The binder covers a stretch of strands and adjoining loops, where aromatic side chains lie among charged ones, on the (S)-ureidoglycine aminohydrolase cupin domain-containing protein from unclassified Elusimicrobiota.

Target sequence: MEIKVIKADKALVKELGMDSWPVWESPVTEFDWHYDDNETCLFLEGSVTVKNGASETAIEAGDIAVFPKGLACRWQVHKAVKKHYFFGPVAEKLAAR

Starting minibinder, 90 residues: SREEVLRQFYNSVKQAAHGFSPELTEAIYERSLEILANAESEEEAEEGFEELREELEEYLGEEFDESIEVLMTFFENDKKFLERVRKVLQ

The binder meets this surface with helix 1, the loop after it, and a segment running from helix 4 into helix 5. All structures and binding outcomes here are computed estimates, and none has been measured. Each round mutates the working design, meaning the best so far.

## Round 1: Q8D

Binder Q8, in helix 1, rests against target F86 and F87 and hydrogen-bonds to the F87 backbone. Once Q8D is introduced, the binder is predicted to become far weaker. Aspartate only grazes F87, probably because it is shorter and has no amide to donate a hydrogen bond.

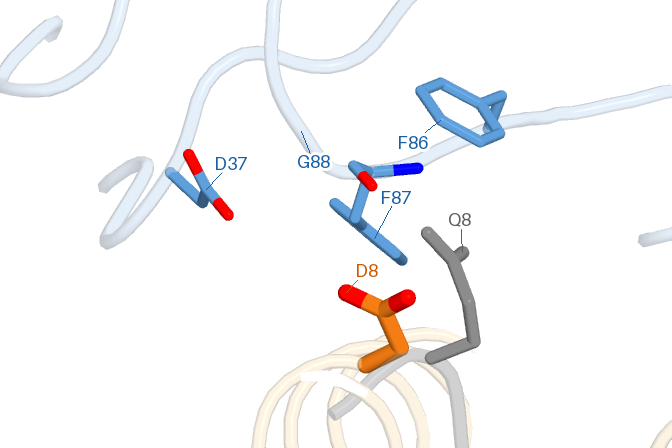
Q8D beside target D37, F86, F87 and G88, with the old side chain gray, the new one orange and target residues blue. The close-ups each come from a single predicted structure, whose polar contacts are dashed; the discussion ignores those that don't recur across predictions.

## Round 2: V70I

Binder V70, in helix 4, leans on target P27. With V70I, the binder likely ranks alongside the working design, which stays unchanged. Isoleucine keeps the proline contact and binder E66 gains a hydrogen bond to target T29, without evident benefit.

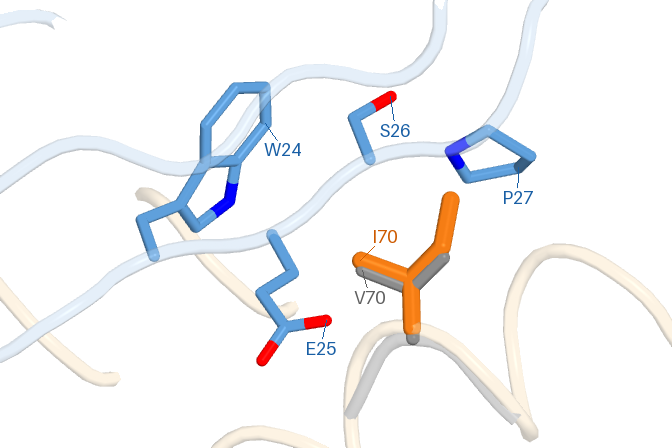
V70I near target W24, E25, S26 and P27.

## Round 3: A16E

Binder A16, in helix 1, just brushes target W24. Following A16E, the complex is predicted to be far less stable. Glutamate lies against W24 and hydrogen-bonds to target Y85, but binder V70, T73 and N77 lose their contacts with target P27 and E25. The larger, charged side chain may displace helix 4.

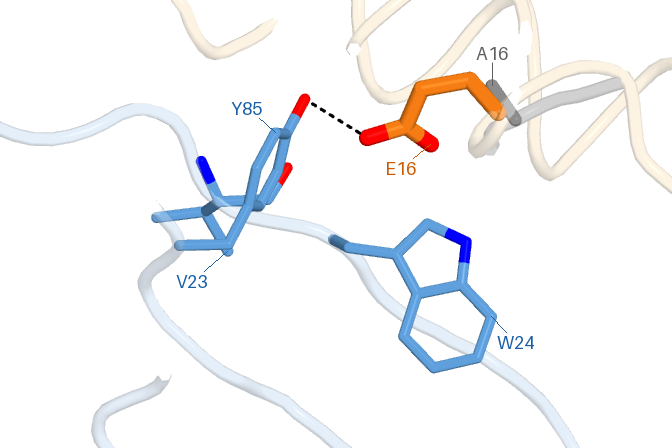
A16E with target V23, W24 and Y85.

## Round 4: Q15W, H18Y and F81A

Binder Q15, in helix 1, contacts target W24 and F87 and hydrogen-bonds to E39 and K83. The binder's loop residue H18 meets target W24, F31 and W33, while its F81, in helix 5, covers target P22. In the modelling, Q15W, H18Y and F81A together appear to compromise binding.

Tryptophan reaches more aromatic residues and tyrosine hydrogen-bonds to target S26, but the bonds to E39 and K83 disappear and alanine leaves P22. Binder Q8, T73 and D78 also lose contacts. The losses may outweigh the added packing, though no single mutation can be blamed.

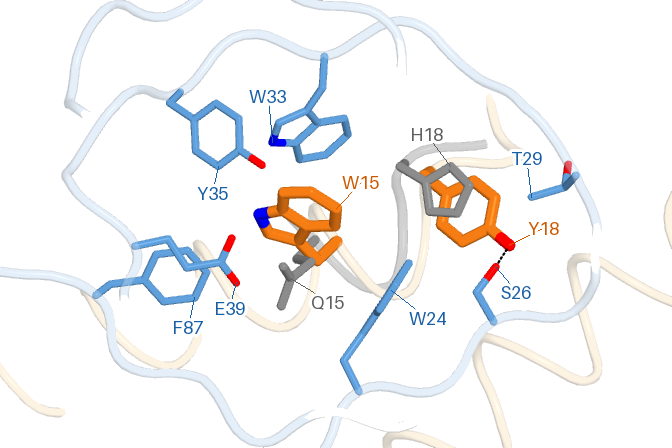
Q15W and H18Y among target W24, S26, T29, W33, Y35, E39 and F87.

## Round 5: N11W

Binder N11, in helix 1, sits against target F87. The prediction for N11W on this target: probable impairment, and a large one. Tryptophan adds contact with target D36, and binder R7 bonds to the F87 backbone, but binder Q15 loses its bond to target E39 and binder D78 leaves target P22. The bulky ring plausibly shifts how the binder sits.

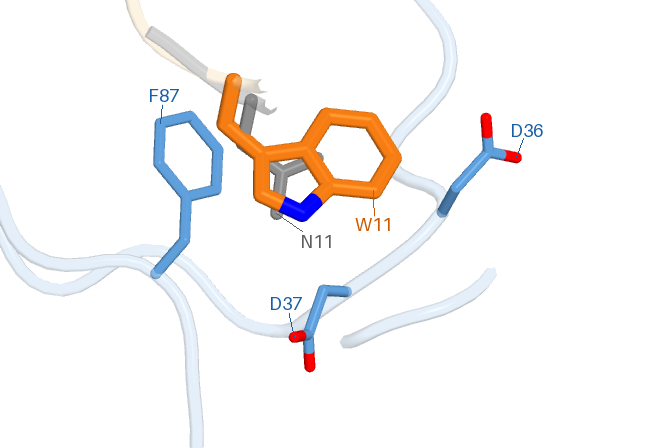
N11W next to target D36, D37 and F87.

## Round 6: E66Y

Binder E66, in helix 4, lies against target P27. Assessed against the target, the E66Y variant is expected to bind less strongly than the working design. Tyrosine finds no lasting contact, suggesting that its rigid ring cannot follow the flexible glutamate onto the proline.

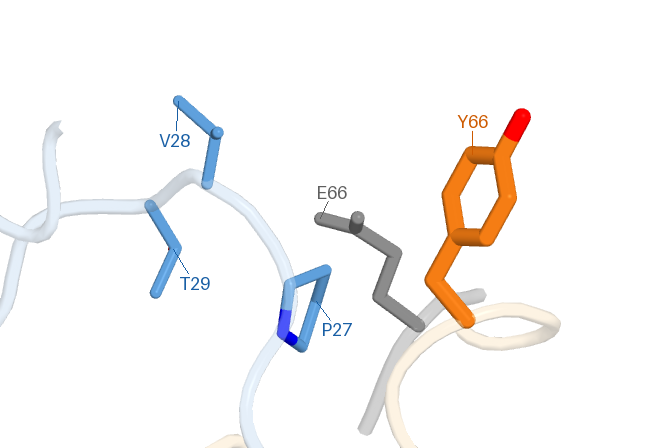
E66Y near target P27, V28 and T29.

## Round 7: H18R

Binder H18 nestles among the rings of target W24, F31 and W33. Once H18R is introduced, predicted binding becomes much weaker. Arginine hydrogen-bonds to target S26 but gives up W24. Binder Q15 also loses its bonds to target W24 and E39, and binder E66 leaves target P27. A long, charged chain seems a poor substitute for a compact ring here.

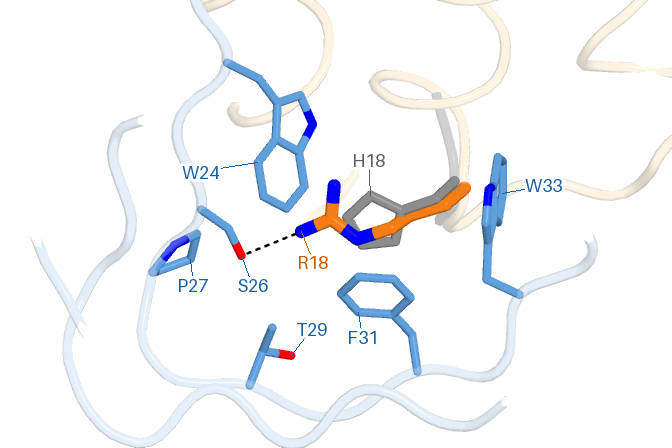
H18R with target W24, S26, P27, T29, F31 and W33.

## Round 8: H18F

The same binder histidine, facing target W24, F31 and W33, becomes phenylalanine. With H18F, the binder is predicted to rank above the working design, and the mutation is carried forward. Phenylalanine keeps those partners and adds target S26 and T29, so a slightly larger, nonpolar ring probably fills this patch better.

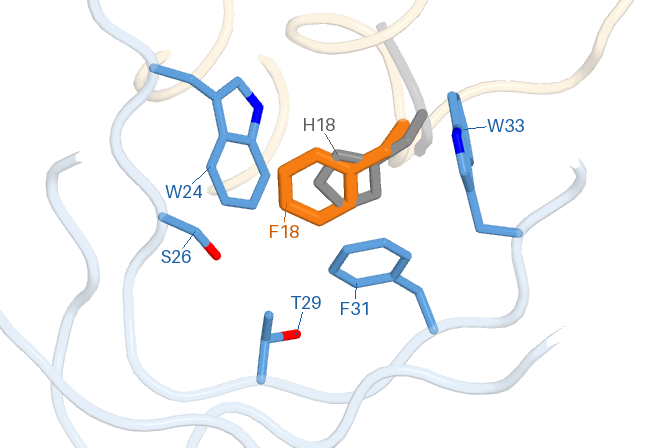
H18F among target W24, S26, T29, F31 and W33.

## Round 9: F18Q

Binder F18 now spans target W24, S26, T29, F31 and W33. Following F18Q, the modelled complex is much less stable. Glutamine retains only F31 and W33. Like arginine it misses W24, which suggests that a ring reaching this tryptophan matters.

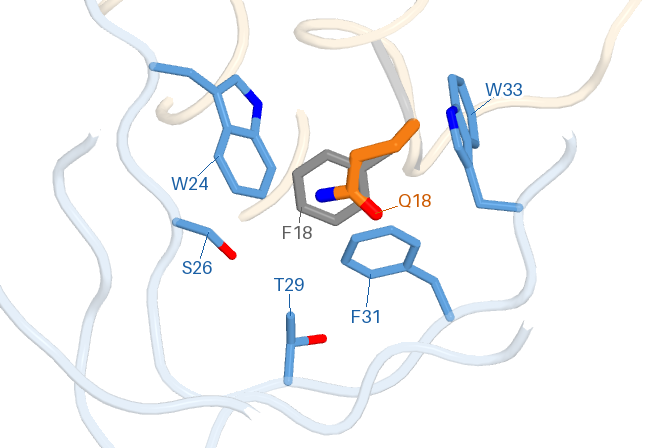
F18Q facing target W24, S26, T29, F31 and W33.

## Round 10: R7M, Q8V and Q15L

In binder helix 1, R7 now only skims target D37, Q8 holds target F86 and F87, and Q15 bonds to target W24, E39 and K83. By the calculations, R7M, Q8V and Q15L appear to compromise binding severely. The variant cannot be placed reliably on the target, so its contacts are unknown. Removing several polar anchors at once is a plausible cause.

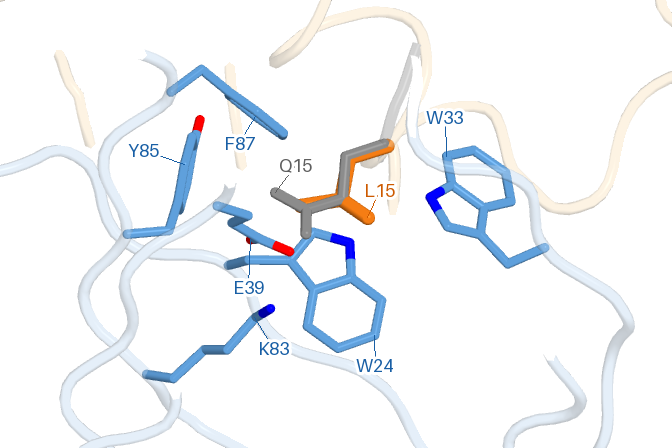
Q15L with target W24, W33, E39, K83, Y85 and F87.

## Round 11: R7K, N11L and E47K

Binder R7 lightly touches target D37, binder N11 meets target F87, and binder E47, in helix 3, has no regular target partner. The forecast for R7K, N11L and E47K together: probable improvement. All three enter the working design.

K7 forms a salt bridge with D37, as arginine does in the starting design, and L11 offers F87 a nonpolar surface. K47 still has no partner. Either the salt bridge or the hydrophobic match could explain the gain, but no variant separates the three mutations.

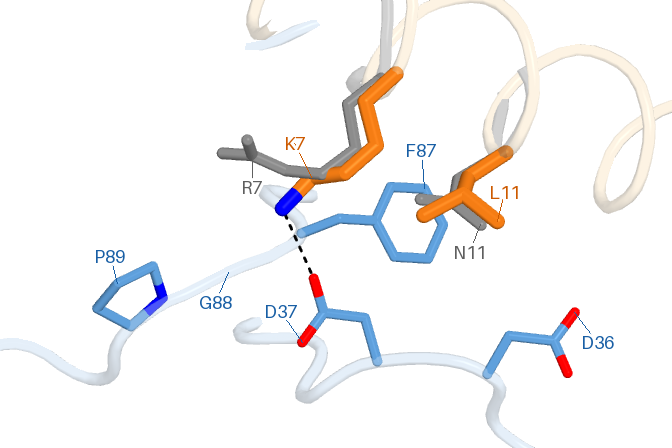
N11L and R7K beside target D36, D37, F87, G88 and P89.

## Round 12: Q8N

Binder Q8 still lies across target F86 and F87 and bonds to the F87 backbone. The Q8N variant is computed to bind the target less strongly than the working design. Asparagine keeps the hydrogen bond but loses the packing. Taken with the larger setback from Q8D on the earlier design, this suggests that glutamine's length and its amide both count.

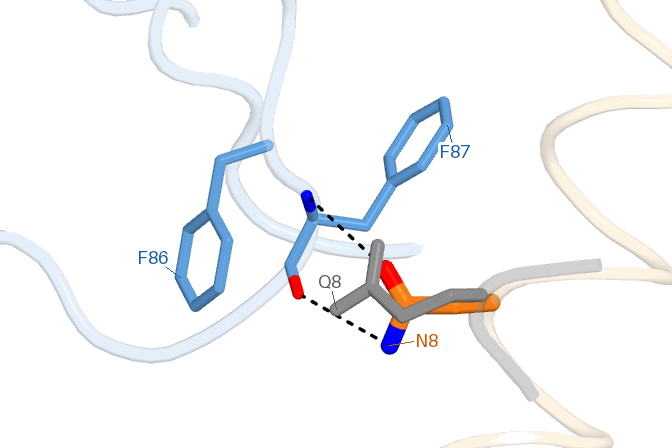
Q8N next to target F86 and F87.

## Round 13: S12L, Q15P and D78L

Binder S12, in helix 1, hydrogen-bonds to target Y85, and binder Q15 to target W24, E39 and K83. The binder's loop residue D78 touches target P22 and bonds to the V23 backbone. Once S12L, Q15P and D78L are introduced, the binder is expected to become far weaker. No dependable bound arrangement emerges. Each mutation removes a hydrogen-bonding side chain, and proline may distort helix 1, but their separate effects are unknown.

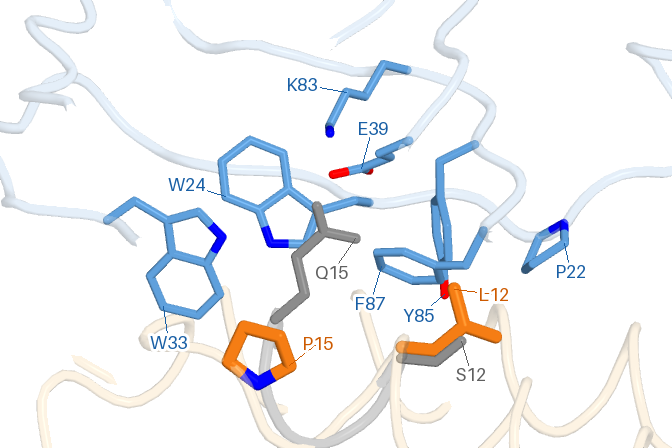
Q15P and S12L, laid onto the earlier design's pose, with target P22, W24, W33, E39, K83, Y85 and F87.

## Round 14: D78N

Binder D78 sits against target P22, hydrogen-bonded to the V23 backbone. With D78N, the binder likely ranks above the working design in predicted binding, and the mutation is kept. Asparagine makes the same contacts, so these do not explain the gain. A neutral amide may be easier to shield from water than a charged carboxylate.

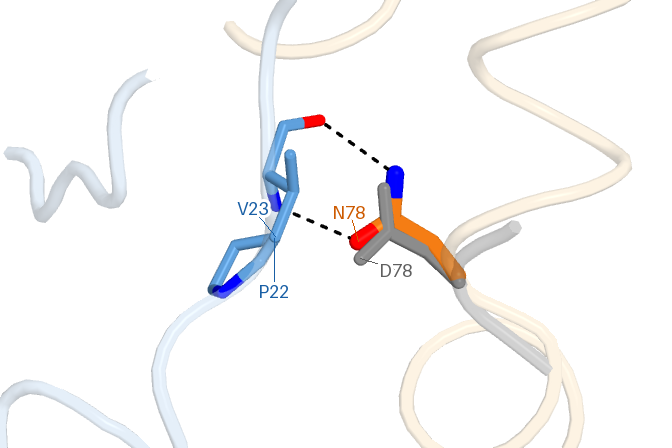
D78N beside target P22 and V23.

## Round 15: L11I, E66S and F74N

Binder L11 contacts target F87. In binder helix 4, E66 meets target P27 and F74 grazes target V23 and Y85. Following L11I, E66S and F74N, the complex is computed to be far less stable.

I11 keeps F87, S66 loses P27, and N74 touches target W24 and bonds to the E25 backbone. Despite some new packing elsewhere, binder S12 and Q15 lose their hydrogen bonds to target Y85, E39 and K83. That disruption may be the main cost, though it cannot be traced to one mutation.

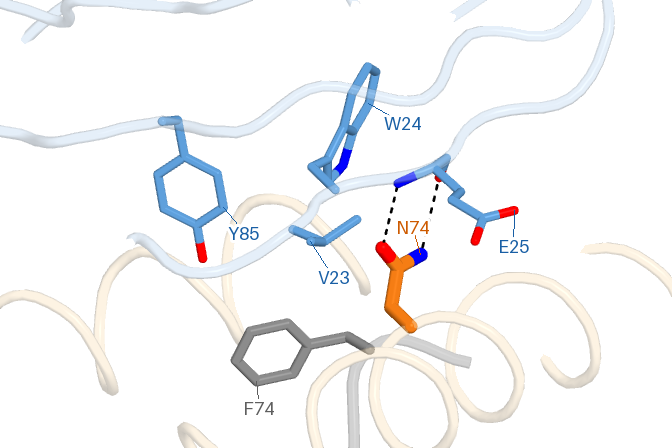
F74N with target V23, W24, E25 and Y85.

## Round 16: V70T

Binder V70 still rests on target P27. In the predictions, V70T appears to be roughly neutral, and valine stays. Threonine only brushes target E25 and P27. Since isoleucine also makes little difference, this contact probably contributes only modestly.

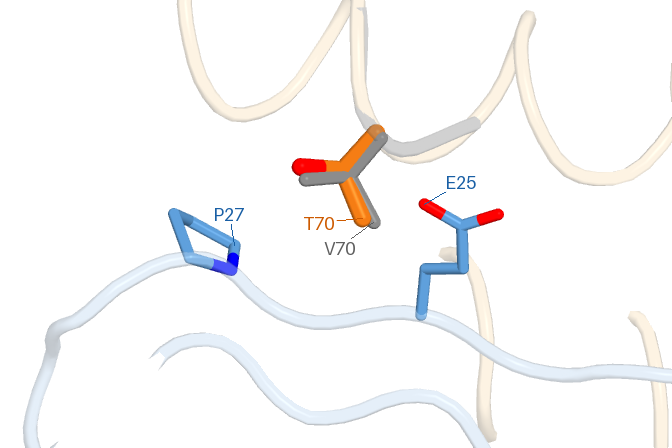
V70T near target E25 and P27.

## What the target wants

The best design comes from round 14 and carries R7K, N11L, H18F, E47K and D78N. Its interface is confidently modelled, and it is predicted to bind far better than the starting design.

Final sequence: SREEVLKQFYLSVKQAAFGFSPELTEAIYERSLEILANAESEEEAEKGFEELREELEEYLGEEFDESIEVLMTFFENNKKFLERVRKVLQ

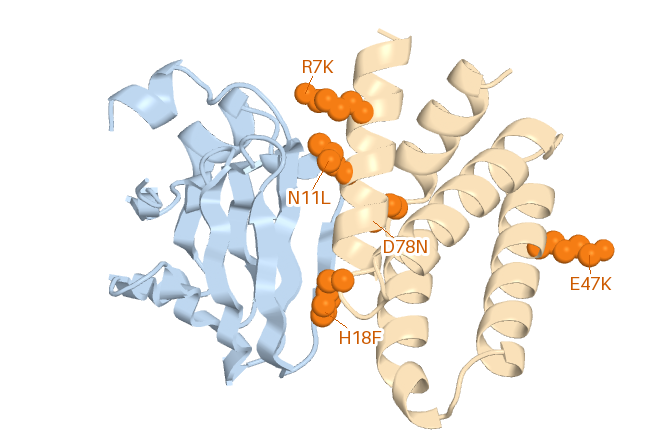
The whole final complex, with the target pale blue, the binder pale orange and side chains that differ from the start as orange spheres.

The predictions favor a nonpolar ring at binder position 18, set against target W24, F31 and W33. Phenylalanine outperforms histidine there, while arginine and glutamine fare much worse.

Along helix 1, they favor glutamine at position 8 for target F86 and F87. Lysine at 7 for target D37 and leucine at 11 for F87 are supported as a set with E47K. Binder S12 and Q15 seem worth preserving for their hydrogen bonds to target Y85, E39 and K83, although neither is mutated alone. The salt bridge from binder K14 to target D36 is present but untested.

On the other side of the interface, the predictions prefer neutral asparagine at binder position 78, beside target P22 and V23, and glutamate over tyrosine at 66. Position 70 accepts valine, isoleucine or threonine. Binder N77 and F81 complete the contact at target E25 and P22.

They argue against tryptophan at binder position 11, glutamate at 16 and shorter side chains at 8. New contacts are no guarantee of progress: every variant seen to lose the hydrogen bond from binder Q15 to target E39 is predicted to bind worse, whatever it gains elsewhere.